# Reshaping a nanobody against a DUF721 protein

A methionine, set among leucines on a helix, was the most distinctive residue of this site. The target was a DUF721 domain-containing protein from Bacteroidota, possibly just one domain of it, and the binder was a nanobody. All structures and binding effects described here came from computation, not measurement.

Target: MRKEHIQPIGDILKEYLKVFRLQSKIDETTLITSWKQVLGPSINSYTRDLSIRNKILYVSLTSSALRNELMLMRTRLIKELNDVVGTDVIEDIKFR

Starting nanobody: QVQLVESGGGLVQPGGSLRLSCAASGSTSRRYNEGWYRQAPGEQRESVASMNLFGFADYADSVKGRFTISRDNAKNTVALQMNSLKPEDTAVYYCHADSWRNGRGLDYWGQGTQVTVSS

Structure prediction before any mutation:
């Protein structure tokens, strides 16, 4: 006896989307928690807040001099932070 | 695997200078932080100086203004210039590097080099 009604494509798509959303949140968390390791403890101590929204990392720093220095190397920061995770988690960094 | 080899330790008078060097060899993942730790007998190992991938240096308060960390990426070496040495700087100095890959961290340590500051 065969199953009379199976809609595996729709169910497969829902499951893939669920896994993708969970993996994306895991990747974002990994990037944020790796900030100390990538930038070191000194820069981490000046870091007030980190968040990711729409593939943009928002960085709040307590030092304007450090913020300006990191802005000059934004492209390299994006590359190195994504490399730690192993996927393209962020596309841009914005400093507050 | 990364192998770290220190050199440049020795005996020096108070107020003197030494330059430690650490050569890294082997095929490696990217190193994010490199630096120096020290340990005196009966004490915990402490960070002395470190430099991240971007060249930002960090120092223990006890050595600020006296020690300078530098890196030569072409030679895969990290150096510690130690000036105005004091007897309390006497310790075994260890080269350290970390590496990160796909969220997994690895630490590499050298065997250590003795620095003795005594008259």
């Amino acid at each position: 006896m065969r199953k009379e009604h199976i809609q595996p494509i729709g169910d497969i798509l829902k499951e893939y989307l669920k896994v993708f959303r969970l993996q994306s949140k895991i990747d974002e968390t990994t990037l944020i928690t790796s900030w100390k390791q990538v930038l070191g403890p000194s820069i981490n101590s000046y870091t007030r807040d980190l968040s990711i929204r729409n593939k943009i990392l928002y960085v709040s720093l307590t030092s304007s001099a450090l913020r300006n220095e990191l802005m000059l190397m934004r492209t390299r920061l994006i590359k190195e932070l994504n490399d730690v995770v192993g996927t393209d988690v962020i596309e841009d960094i914005k400093f507050r | 695997q990364v192998q770290l080899v220190e050199s440049g330790g020795g005996l020096v008078q108070p107020g003197g200078s030494l330059r430690l060097s650490c050569a890294a060899s082997g095929s490696t993942s990217r190193r994010y932080n490199e630096g120096w730790y020290r340990q005196a007998p009966g004490e915990q190992r402490e960070s002395v100086a470190s430099m991240n991938l971007f060249g930002f240096a960090d120092y223990a308060d006890s050595v600020k203004g006296r020690f300078t960390i530098s890196r030569d990426n072409a030679k895969n070496t990290v150096a510690l210039q130690m000036n105005s040495l004091k007897p309390e700087d006497t310790a075994v100095y260890y080269c350290h590097a970390d590496s990160w890959r796909n969220g997994r961290g690895l630490d590499y340590w050298g065997q250590g080099t003795q620095v003795t500051v005594s008259s």

Numbering is sequential along each chain, with no antibody scheme applied. Target Met73 lay beneath Phe54 and Phe56 of the nanobody's CDR2, while CDR1 reached target Glu80 and CDR3 rested on Gln37 and Val84. Each mutant was built on, and compared with, the best design so far, called the reference.

## 1. Asn33Arg/Trp100Phe

Asn33 in CDR1 hydrogen-bonded to the backbone of target Gln37, and Trp100 in CDR3 lay against Gln37 and Val84. The model suggested that these swaps left affinity higher than before, and the mutant became the reference. Arg33 packed on Gln37, Phe100 kept Val84, and the nanobody's Asp58 gained contacts with target Pro41 and Ser42. Neither swap could be credited alone.

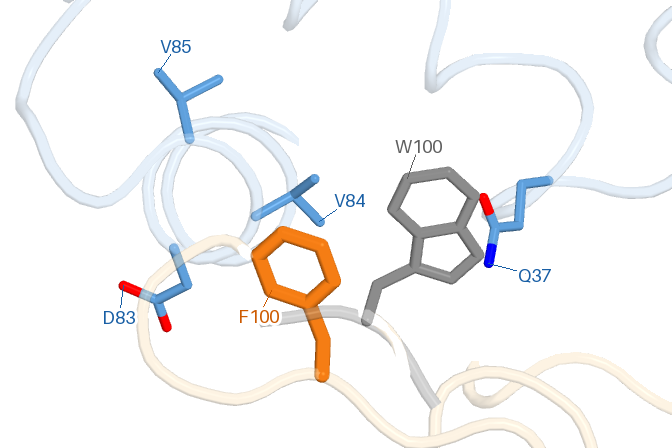
Trp100Phe beside target Gln37 and Val84, with the old side chain gray, the new one orange and target residues blue. Dashes in these pictures mark polar contacts in a single prediction; the text follows the consensus of the predictions, so the two can differ.

## 2. Arg30Gly/Phe100Ile

Arg30 in CDR1 formed salt bridges with target Glu80 and Asp83, close to the like-charged Lys79, while Phe100 touched Val84. Of the two designs, the better predicted binder was the reference. Ile100 still reached Val84, but Gly30 made no lasting contact, so the lost salt bridges were the likelier cause.

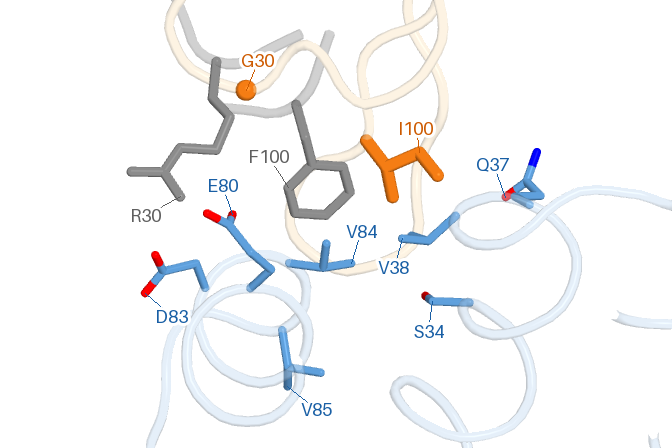
Arg30Gly/Phe100Ile with target Glu80, Asp83 and Val84.

## 3. Arg30Ser

This time the arginine bridging target Glu80 and Asp83 was replaced alone. On this prediction, the swap made binding weaker. Short, neutral Ser30 found no stable partner, suggesting that the acidic pair called for both reach and positive charge.

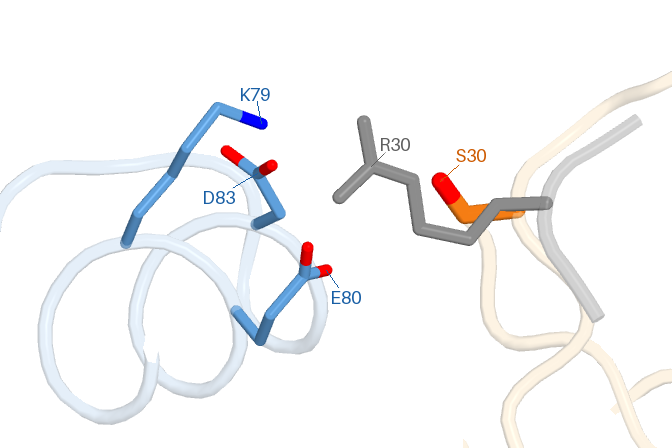
Arg30Ser near target Lys79, Glu80 and Asp83.

## 4. Arg33Tyr/Leu53Arg

Arg33 rested on target Gln37, while Leu53 in CDR2 packed on Glu80 and hydrogen-bonded through its backbone to Arg76. With both swaps made, predicted recognition deteriorated. Tyr33 shifted onto target Gly40 and Pro41. Arg53 gained a salt bridge to Glu80 but sat near the positive Arg76, which may have offset the benefit.

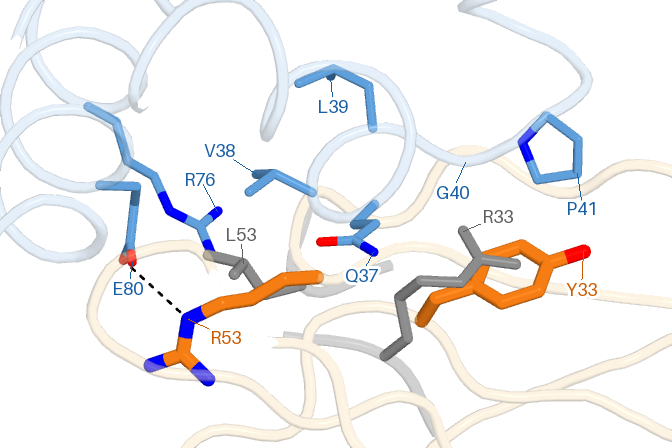
Arg33Tyr/Leu53Arg with target Gln37, Gly40, Pro41, Arg76 and Glu80.

## 5. Phe56Val

Phe56 covered target Ile43, Leu66, Glu69, Leu70 and Met73. When valine was introduced, what we saw in the model was much looser binding. Val56 only grazed Ile43. It was still hydrophobic, but apparently too small to span this largely nonpolar patch.

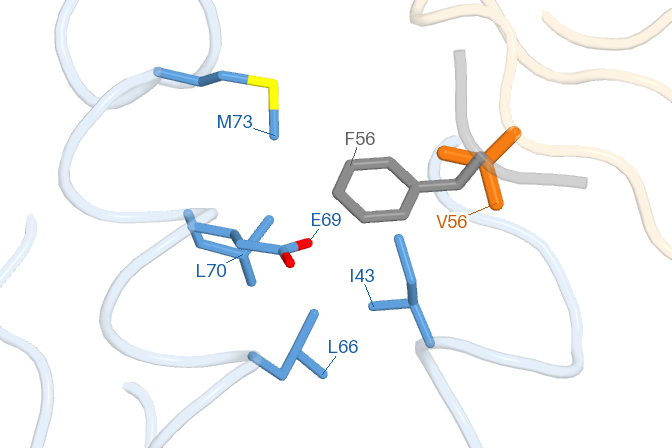
Phe56Val with target Ile43, Leu66, Glu69, Leu70 and Met73.

## 6. Phe54Arg/Gly103Ser

Phe54 nestled among target Leu39, Met73, Arg76, Leu77 and Glu80, while Gly103 in CDR3 just brushed Val84. The model suggested far lower affinity and could not place the mutant reliably. Forcing a charge among nonpolar side chains, beside target Arg76, was a plausible cause, though the serine could not be excluded.

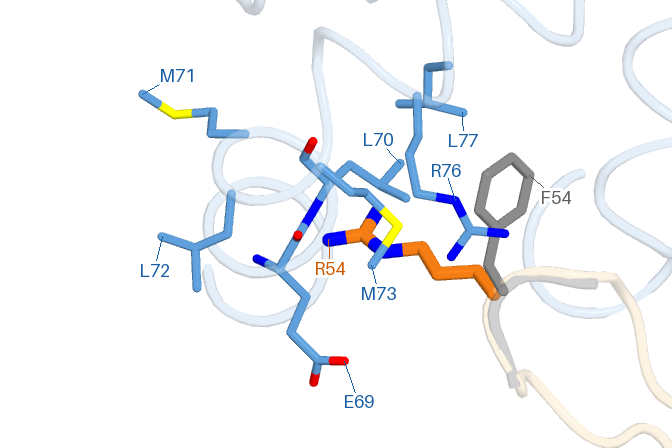
Phe54Arg laid onto the earlier design's pose, near target Met73, Arg76 and Leu77.

## 7. Leu53Gln/Asp58Asn

Leu53 touched target Arg76 and Glu80. Asp58, also in CDR2, packed on Pro41 and Ser42 and hydrogen-bonded to the serine's backbone and side chain. The reference was by far the better predicted binder, and the mutant had no dependable pose. Carboxylates suit the free backbone amides at the start of a helix, where target Ser42 sat, so losing that charge may have mattered.

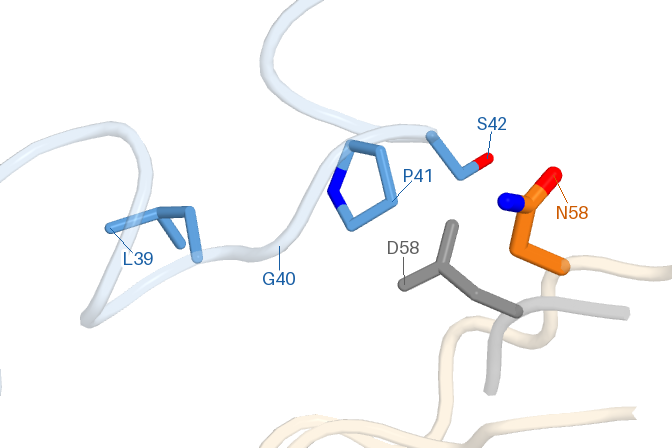
Asp58Asn beside target Pro41 and Ser42.

## 8. Leu53Met

Here only the leucine against target Glu80 was changed. On this prediction, binding was essentially no different, and the reference stayed. Met53 kept both that packing and the backbone bond to target Arg76, as might be expected of a similarly sized nonpolar residue.

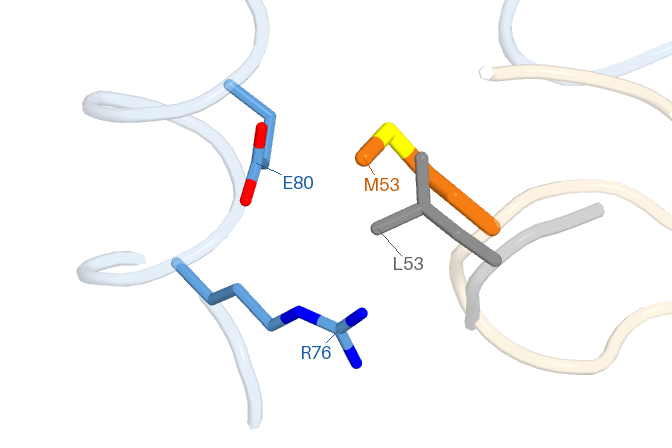
Leu53Met with target Arg76 and Glu80.

## 9. Asn52Arg/Phe56Tyr

Asn52 in CDR2 hydrogen-bonded to the backbone of target Leu39, and Phe56 covered the patch around Leu70. Predicted recognition deteriorated sharply, and no credible complex emerged. Arginine may have been too long to reproduce the asparagine's bond, or the tyrosine hydroxyl may have been unwelcome on a greasy surface.

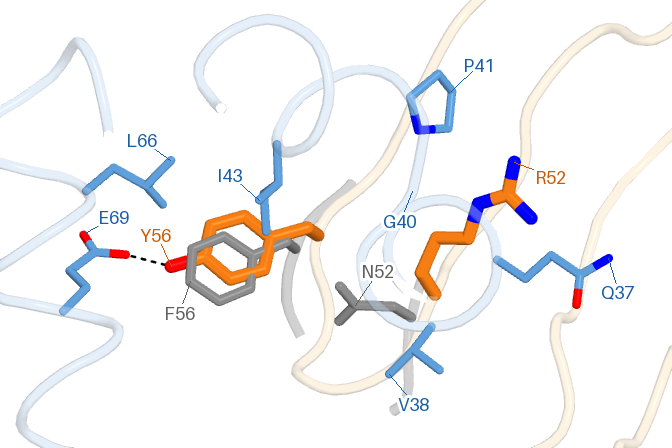
Asn52Arg/Phe56Tyr with target Val38, Gly40, Ile43, Leu66 and Glu69.

## 10. Phe54His

Phe54 contacted target Leu39 and Leu77 as well as Met73, Arg76 and Glu80. With histidine there, the model gave looser binding. His54 hydrogen-bonded to Arg76 and Glu80 but left both leucines, and the nanobody's Arg30 lost its bridge to Glu80. The new polar bonds apparently did not repay those losses.

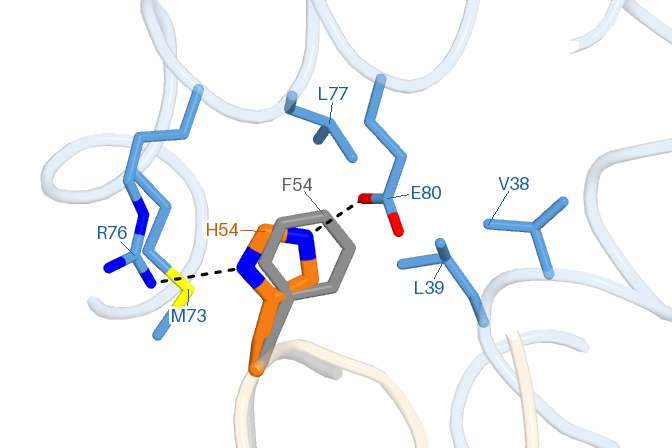
Phe54His among target Leu39, Met73, Arg76, Leu77 and Glu80.

## 11. Tyr32Ser

Tyr32 in CDR1 lay on target Val38 and Val84. The model suggested that the swap left affinity about where it was, so it was not kept. Ser32 made no persistent contact, implying that the ring had contributed little despite touching the target.

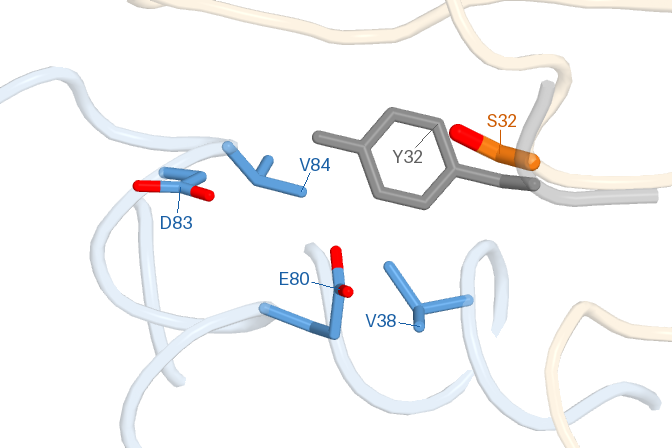
Tyr32Ser near target Val38 and Val84.

## 12. Leu53Ile

Leu53 again started from its contacts with target Arg76 and Glu80. The better predicted binder was the mutant, which became the reference. Ile53 kept the backbone bond to Arg76 but lost the Glu80 packing in this model, while the nanobody's Asp98 gained a hydrogen bond and packing with target Gln37. The local contacts did not explain the gain, and a subtle repositioning of the loops was one possibility.

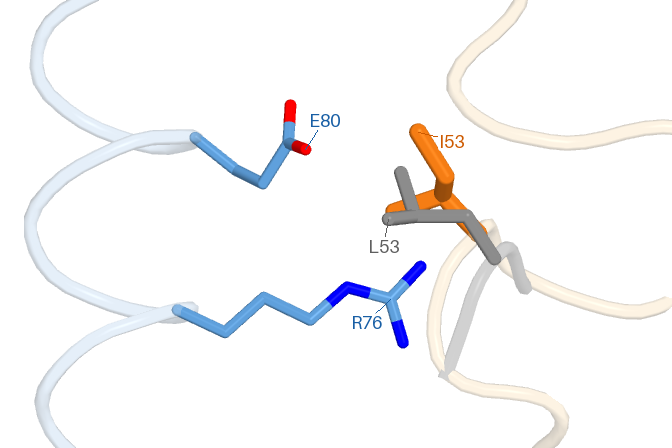
Leu53Ile beside target Arg76 and Glu80.

## 13. Arg30His/Asp58Leu

Arg30 paired with target Glu80 and Asp83, and Asp58 hydrogen-bonded to Ser42. On this prediction, the swaps made binding much weaker, with no trustworthy pose. Histidine is mostly neutral and leucine's side chain cannot hydrogen-bond, so two polar anchors were probably lost together.

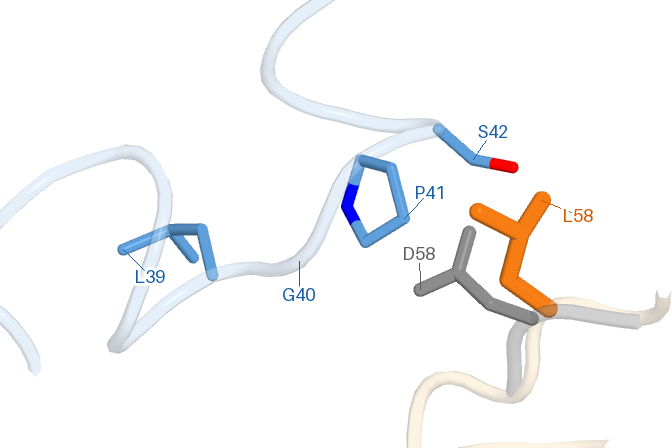
Asp58Leu laid onto the earlier design's pose, near target Pro41 and Ser42.

## 14. Arg33Tyr

In the current reference, Arg33 hydrogen-bonded to the backbone of target Gln37 and packed on Gly40. With tyrosine substituted, predicted recognition deteriorated badly. Tyr33 kept only Gly40, and the nanobody's Asp98 also let go of Gln37. The rigid ring seemed unable to reach the backbone as arginine had, so it may also have hurt mutant 4.

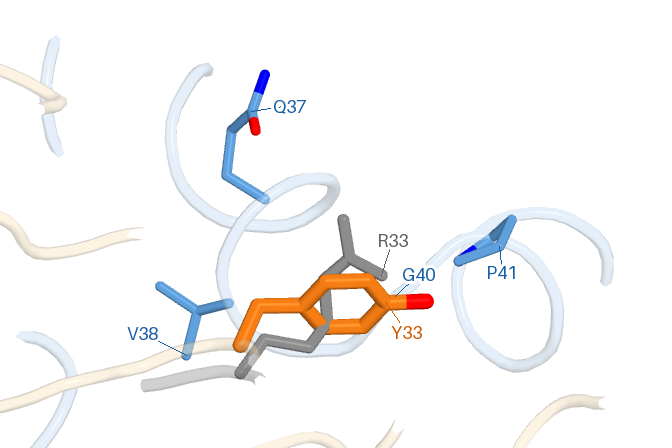
Arg33Tyr with target Gln37, Val38, Gly40 and Pro41.

## 15. Asp58Glu/Gly103Met

Asp58 made two kinds of hydrogen bond to target Ser42, and Gly103 bonded backbone to backbone with Val84. What we saw in the model was far looser binding. Glu58 kept the bond to the serine's backbone but not its side chain, Met103 traded Val84 for target Thr30, and other CDR3 contacts with Gln37 and Val38 disappeared. Either the longer acid or a displaced CDR3 could have been responsible.

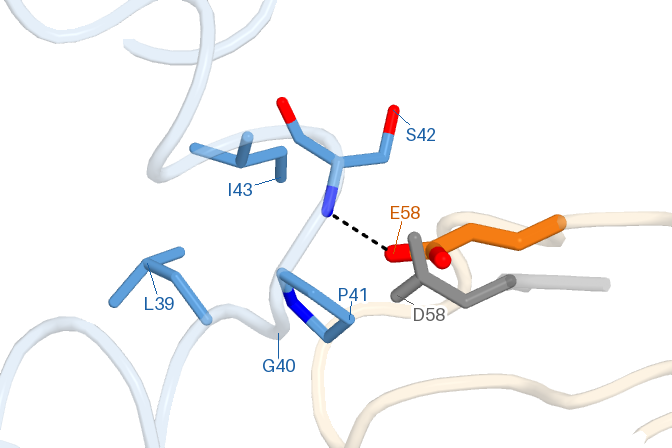
Asp58Glu beside target Pro41, Ser42 and Ile43.

## 16. Ile53Leu/Phe100Tyr

Ile53 held the backbone bond to target Arg76, and Phe100 by now touched Ser34, Gln37, Val38 and Val84. The model suggested lower affinity. Leu53 regained Glu80, but Tyr100 retained only Val84. The hydroxyl may have unseated the ring, although undoing the favorable swap of mutant 12 could itself have explained the decline.

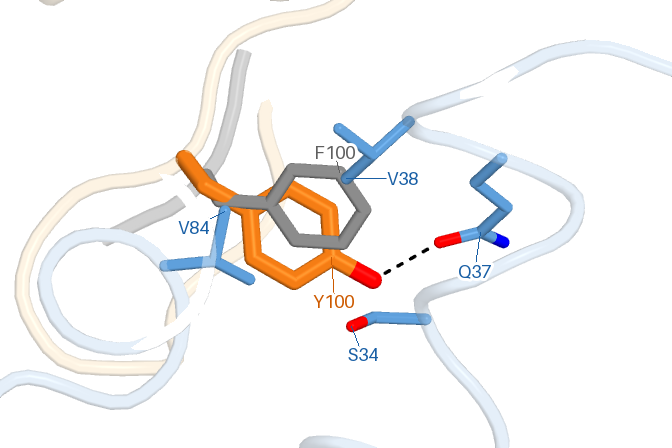
Phe100Tyr with target Ser34, Gln37, Val38 and Val84.

## 17. Arg30Lys/Gly105Gln

Arg30 bridged target Glu80 and Asp83, while Gly105 in CDR3 had no regular partner. The mutant was the better predicted binder and became the reference. Lys30 preserved both salt bridges and packed on Glu80. Gln105 hydrogen-bonded to and packed on target Gln37, replacing the nanobody's Asp98 there. Retained charge and a new amide pairing plausibly combined, but their shares were unknown.

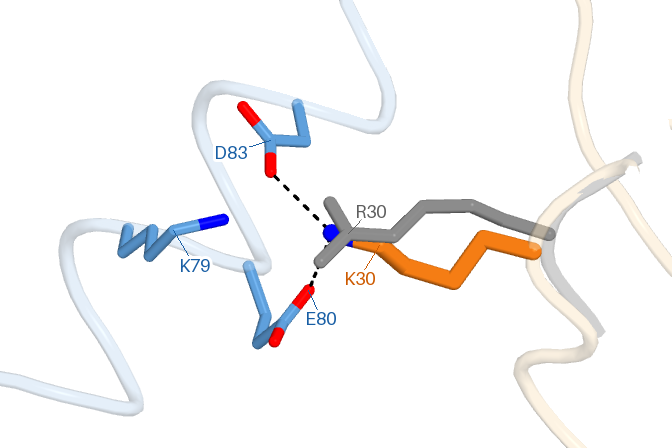
Arg30Lys near target Lys79, Glu80 and Asp83.

## 18. Ile53Val/Asp58Tyr

In this reference, Ile53 touched target Arg76 and Glu80, and Asp58 bonded to the Ser42 backbone. On this prediction, the swaps made binding much weaker. Val53 kept its contacts, whereas Tyr58 packed on target Pro41 and Ser42 without the hydrogen bond, making it the likelier culprit.

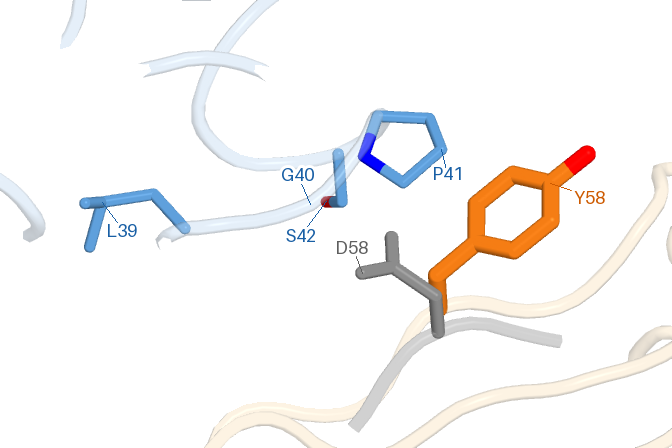
Ile53Val/Asp58Tyr's position 58 swap beside target Pro41 and Ser42.

## What the target wants

The best design was mutant 17, carrying Arg30Lys/Asn33Arg/Leu53Ile/Trp100Phe/Gly105Gln. It had a confidently modelled interface and was predicted to bind far better than the starting nanobody.

Final nanobody: QVQLVESGGGLVQPGGSLRLSCAASGSTSKRYREGWYRQAPGEQRESVASMNIFGFADYADSVKGRFTISRDNAKNTVALQMNSLKPEDTAVYYCHADSFRNGRQLDYWGQGTQVTVSS

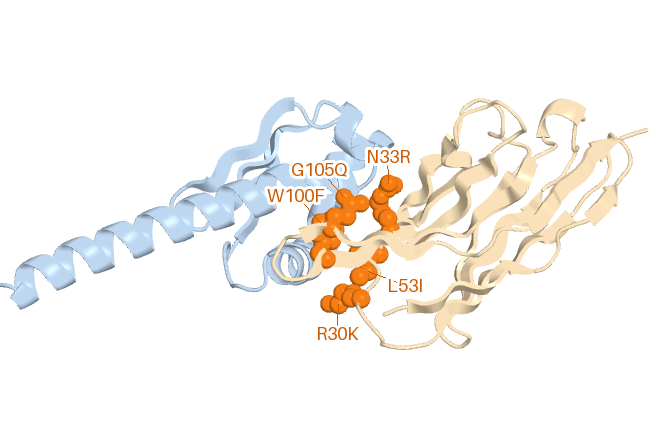
The final complex, with the target pale blue, the nanobody pale orange and side chains that differ from the start as orange spheres.

The predictions favored a core of phenylalanines at nanobody positions 54 and 56, covering the nonpolar surface around target Met73. Around it they favored lysine or arginine at 30 for target Glu80 and Asp83, arginine at 33 for the Gln37 backbone, and isoleucine at 53. Aspartate at 58, facing target Ser42, and Asn52, facing Leu39, looked worth keeping, though they were only changed alongside other residues. The same caveat applied to the favored CDR3 residues: Phe100 and Gly103 against target Val84, and Gln105 against Gln37. Tyr32 appeared dispensable.

The predictions argued against a small side chain at nanobody position 56, a polar one at 54, loss of the positive charge at 30 and tyrosine at 33. Every mutant that replaced Asp58 also fared much worse in the model.